Side-chain swaps in a nanobody against ubiquitin-related modifier 1 homolog 2

The target was Arabidopsis ubiquitin-related modifier 1 homolog 2: MQFTLEFGGGLELLCDSVKIHKVNINLLNDSDILTMKDLLSWVRTNLIKERPEMFMKGDTVRPGVLVLVNDCDWELSGQLDTTLEDKDVIVFISTLHGG

The starting nanobody, numbered sequentially along its chain, was: EVQLLESGGGEVQPGGSLRLSCAASGFTFSIYSHSWYRQAPGKQREWVSTIFDFGKPAYAESVKGRFTISRDNAKNTLYLQMSSLRAEDTAVYYCAASGYDPDLADEDDDGYRVYWGQGTLVTVKP

Every structure and binding outcome here was computed rather than measured.

The first candidate carried Y112D in the binder's CDR3, where the tyrosine lay against target R44 and hydrogen-bonded to target T45. The predicted effect was strongly negative, and no reliable complex emerged. Aspartate can pair with arginine, but it probably could not replace the broad surface of a ring.

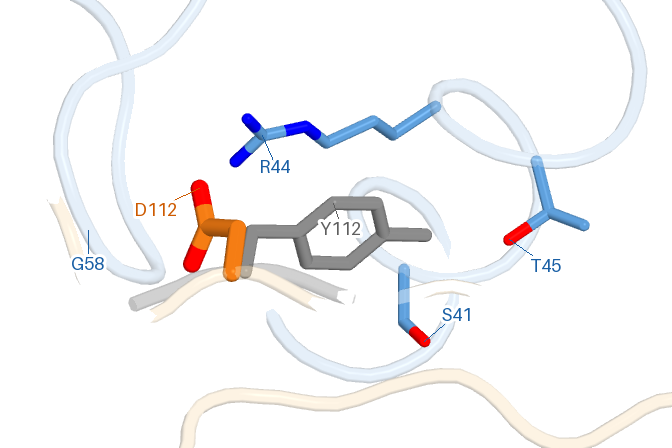
Y112D is laid onto the earlier design's pose, with the old side chain gray, the new one orange, and target S41, R44, T45 and G58 blue. Only one of the repeated predictions is pictured each time, with dashes for its possible hydrogen bonds; the discussion ignores those that don't recur across predictions.

The swap S98H replaced a CDR3 serine that only grazed target T45. Predicted binding was essentially unchanged, so the starting design remained the incumbent, the best so far. Histidine made fuller contact with T45, apparently without a net benefit.

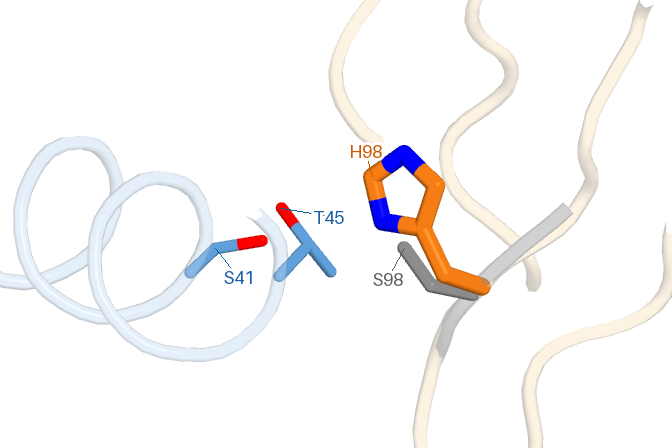
S98H is shown with target S41 and T45.

The next candidate, Y112W, returned to the tyrosine beside target R44 and T45. It was predicted to bind more tightly and became the incumbent. Tryptophan gave up the T45 hydrogen bond but spread across target S41, R44 and M56. Among other shifts, binder Y100 lost its hold on R44 and binder A58 met target L27. Taken with the aspartate result, this suggested that aromatic surface mattered more here than that hydrogen bond.

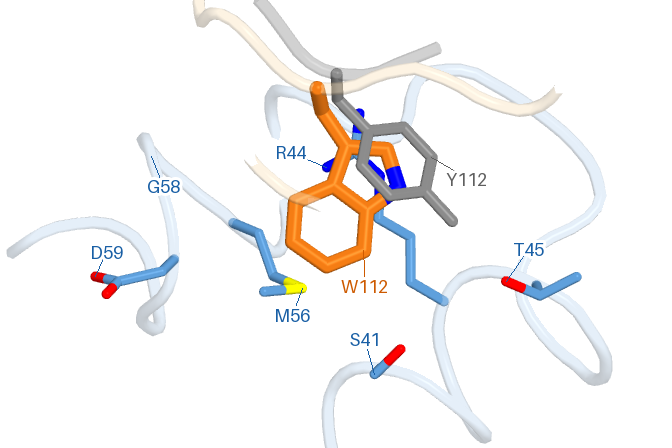
Y112W is shown with target S41, R44, T45, M56, G58 and D59.

A58L and W112Y came together, changing the CDR2 alanine against target L27 and the tryptophan against target S41, R44 and M56. This candidate was expected to be a far weaker binder, and it could not be placed with confidence. It amounted to the starting design plus A58L, and that design had docked with tyrosine at 112, so suspicion fell on leucine, which may have been too bulky beside the target's strand.

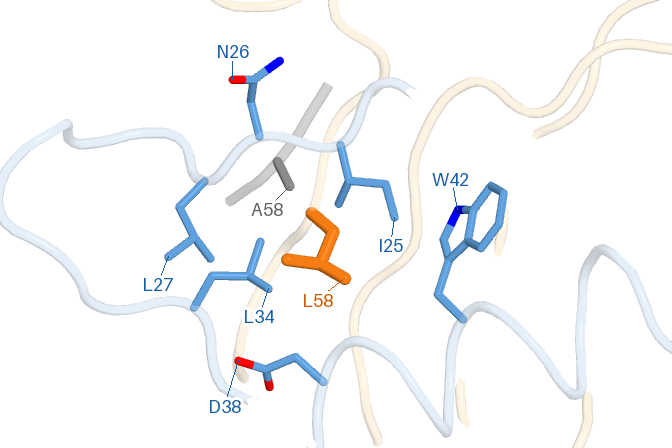
A58L is shown with target I25, N26, L27, L34, D38 and W42.

D110K reversed the charge of a CDR3 aspartate that formed a salt bridge with target R44. The variant was predicted to bind far more weakly. No dependable binding arrangement was found, plausibly because attraction to the arginine had become repulsion.

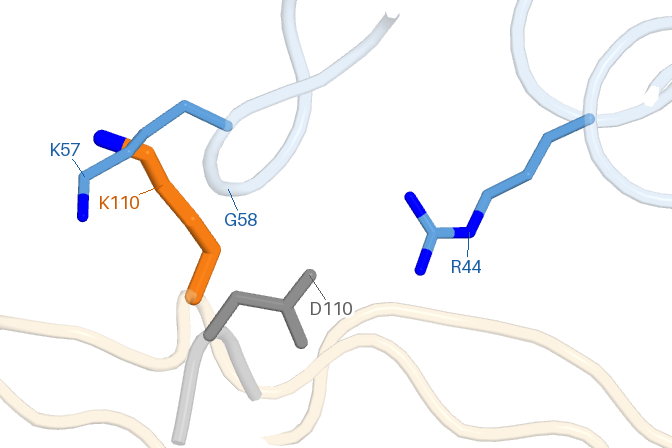
D110K is laid onto the earlier design's pose near target R44, K57 and G58.

D110N replaced the same partner of target R44 with a neutral residue of similar shape. The predicted effect was negative, and the incumbent kept D110. Asparagine lost the salt bridge and only brushed target P52, E53, M56 and G58, although binder Y37 and K56 gained contacts. The ranking of acidic over neutral over basic suggested that charge was what counted here.

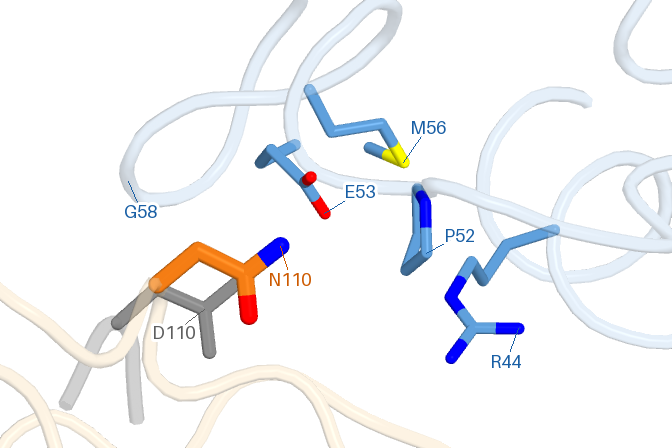
D110N is shown with target R44, P52, E53, M56 and G58.

In CDR2, Y59V changed a residue that rested against target L28 and hydrogen-bonded through its backbone to target N26. The candidate was expected to be a stronger binder and took over as incumbent. Valine preserved those interactions, while binder F52 reached target I25, binder E61 reached target N24, and binder W112 hydrogen-bonded to the backbone of target G58. The unchanged local contacts did not explain the gain, though valine's preference for extended strands may have supported the backbone pairing.

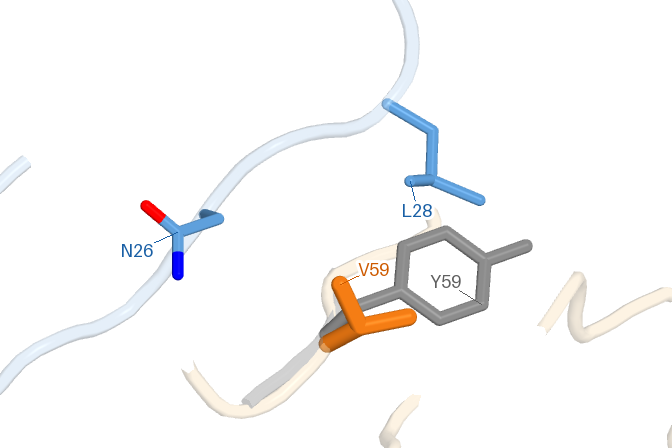
Y59V is shown with target N26 and L28.

Another candidate combined A58T, at the alanine touching target L27, with V114E, at a CDR3 valine with no lasting target contact. The predicted effect was positive, and both swaps entered the incumbent. Threonine lay along target I25, N26 and L27, whereas glutamate only skimmed target T45. The recent contacts of binder F52 with target I25 and binder W112 with target G58 disappeared. A small, branched threonine may have fitted where leucine could not, but neither swap was tested alone.

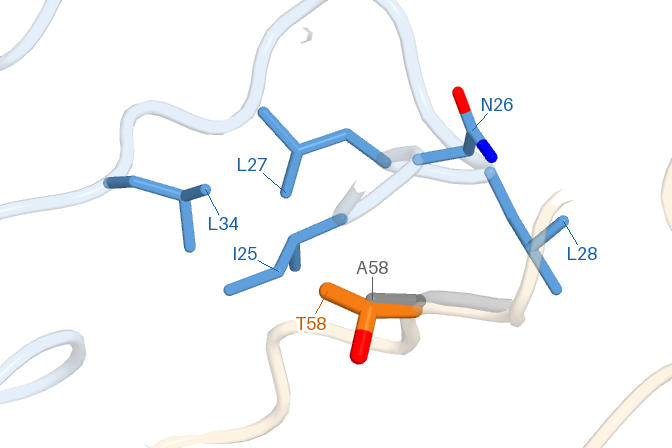
A58T is shown with target I25, N26, L27, L28 and L34.

K56A shortened a CDR2 lysine that touched target D32, I33 and D38, with a hydrogen bond to the I33 backbone and a salt bridge to D38. It was predicted to bind much more weakly. The nanobody adopted a different pose, in which the alanine's backbone hydrogen-bonded to target S17. A methyl group was perhaps too little to hold this edge of the interface.

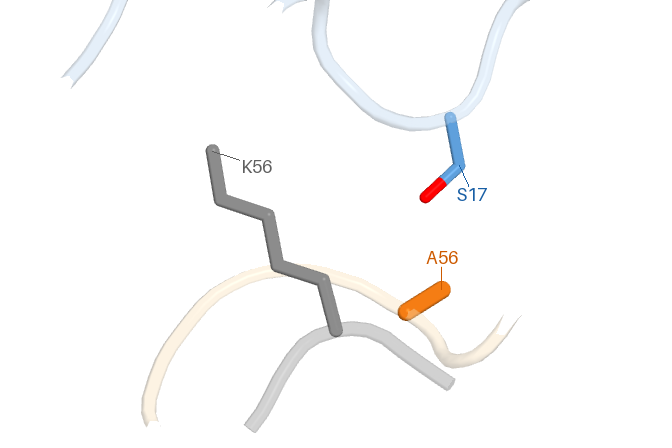
K56A is shown near target S17, with the old binder laid onto the new pose.

K56V changed the same lysine, with its contacts to target D32, I33 and D38. The predicted effect was roughly neutral, and the incumbent retained K56. Valine kept only the D32 contact, so the salt bridge appeared dispensable. Alanine's problem was therefore more likely lost bulk or altered loop shape than lost charge.

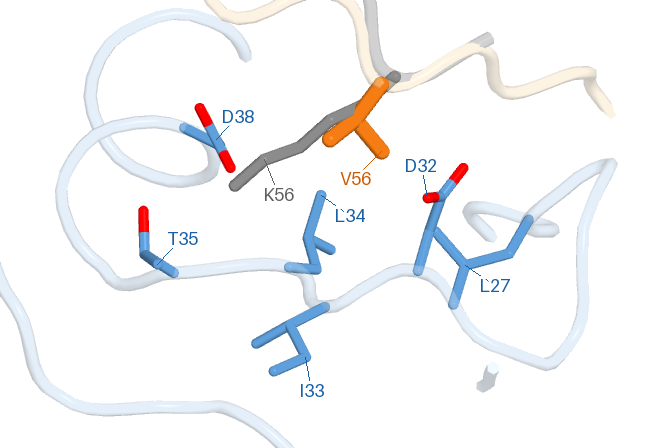
K56V is shown with target L27, D32, I33, L34, T35 and D38.

F52Y added a hydroxyl to the CDR2 phenylalanine nestled against target L34, D38 and W42. A far weaker binder was expected, and modelling gave no convincing complex. This largely nonpolar spot may have offered the hydroxyl neither room nor a suitable partner.

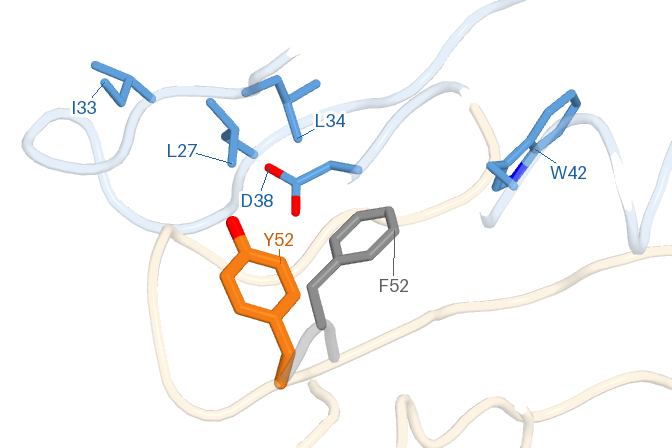
F52Y is laid onto the earlier design's pose among target L27, I33, L34, D38 and W42.

F52L and Y100L together replaced the ring against target L34, D38 and W42 and a CDR3 ring against target G58 and D59. Their predicted effect was strongly negative, leaving the binder's placement uncertain. Leucine is hydrophobic but lacks a flat aromatic face, a difference that could have mattered at either site.

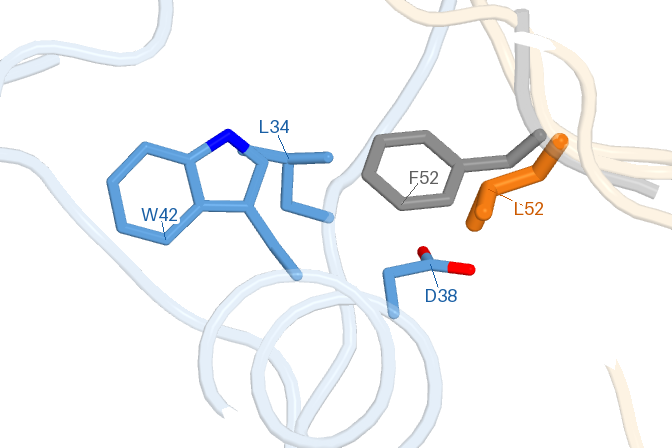
F52L is laid onto the earlier design's pose beside target L34, D38 and W42.

The pair D53I and D110T removed acidic groups from CDR2 and CDR3. Binder D53 had formed a salt bridge with target K37 while sitting near the like-charged target D38, and binder D110 had paired with target R44. The candidate was predicted to bind far more weakly, with no trustworthy pose. Loss of the salt bridges was a plausible cause, consistent with the other swaps at 110, but each swap's share was unknown.

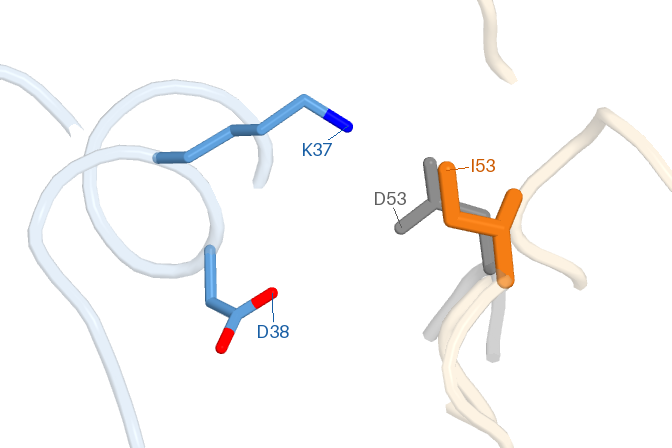
D53I is laid onto the earlier design's pose beside target K37 and D38.

S33D in CDR1 and T50D in CDR2 altered residues in light contact with target S41 and W42, respectively. This was expected to be a much weaker binder, and no well-defined complex resulted. Burying a carboxylate without a positive partner is costly, and either aspartate might have paid that price.

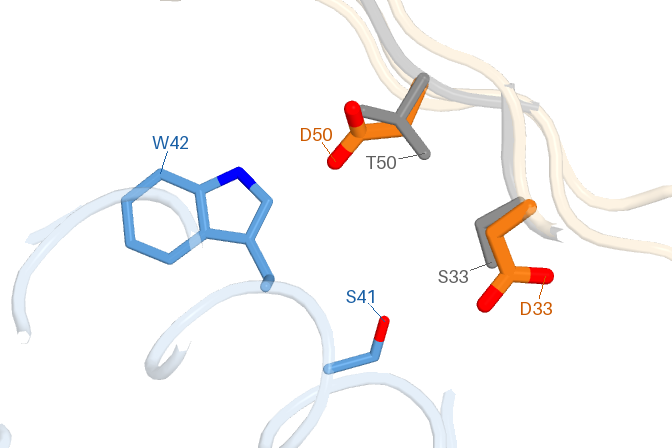
S33D and T50D are laid onto the earlier design's pose near target S41 and W42.

D53P and Y100D changed the aspartate paired with target K37 and the tyrosine against target G58 and D59. The predicted effect was large and negative. Proline made no consistent contact, although the new D100 formed a salt bridge with target R44, touched G58 and hydrogen-bonded to the D59 backbone. Binder T58 lost contact with target N26 and L27, as did binder W112 with target S41. Proline may have distorted CDR2, or the tyrosine ring may have been missed, and the new salt bridge did not rescue the pair.

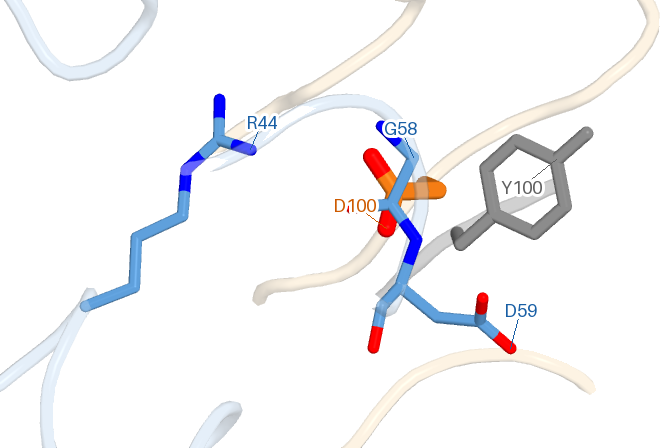
Y100D is shown with target R44, G58 and D59.

F52I put a branched aliphatic side chain in place of the ring against target L34, D38 and W42. It was predicted to bind far more weakly and could not be docked reliably. Since tyrosine had also fared badly, the site seemed to require phenylalanine's particular shape as well as its nonpolar character.

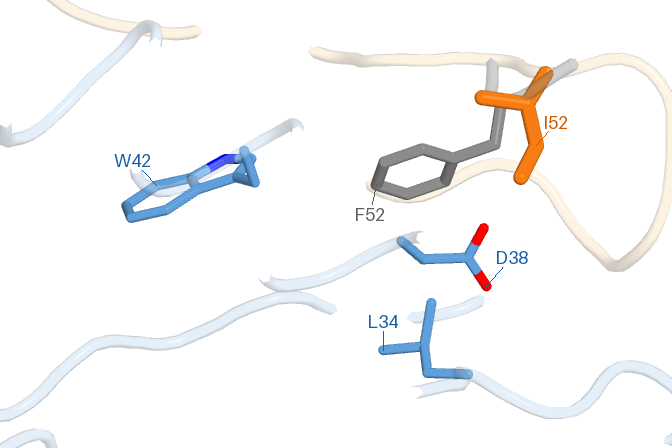
F52I is laid onto the earlier design's pose beside target L34, D38 and W42.

The best design overall carried A58T, Y59V, Y112W and V114E, and was predicted to bind far more tightly than the start, with a confidently modelled interface. Its sequence was: EVQLLESGGGEVQPGGSLRLSCAASGFTFSIYSHSWYRQAPGKQREWVSTIFDFGKPTVAESVKGRFTISRDNAKNTLYLQMSSLRAEDTAVYYCAASGYDPDLADEDDDGWREYWGQGTLVTVKP

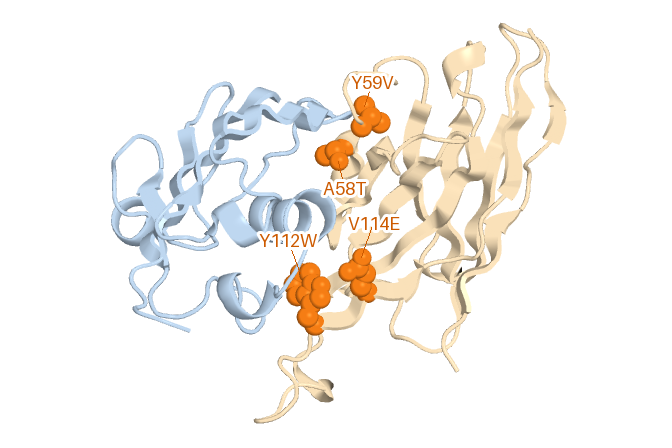
The whole final complex is shown with the target pale blue, the binder pale orange, and side chains that differ from the start as orange spheres.

The predictions favored a binder that paired its backbone with the target's strand and covered the neighboring helix. Binder P57 and V59 made backbone hydrogen bonds to target L28 and N26, and compact, branched residues suited 58 and 59, though T58 was assessed only alongside E114. At the helix, the preferred binder residues were phenylalanine at 52 against target D38 and W42, tryptophan at 112 against target S41 and R44, and aspartate at 110 opposite R44. Binder position 56 accepted lysine or valine. Framework Y37 and W47 both met target N46 but were never varied, while binder D53 and Y100 looked worth keeping on the evidence of paired swaps alone.

The predictions argued against giving the binder tyrosine or an aliphatic residue at 52, alanine at 56, leucine at 58, a neutral or positive residue at 110, aspartate at 112, or aspartates at 33 and 50 together.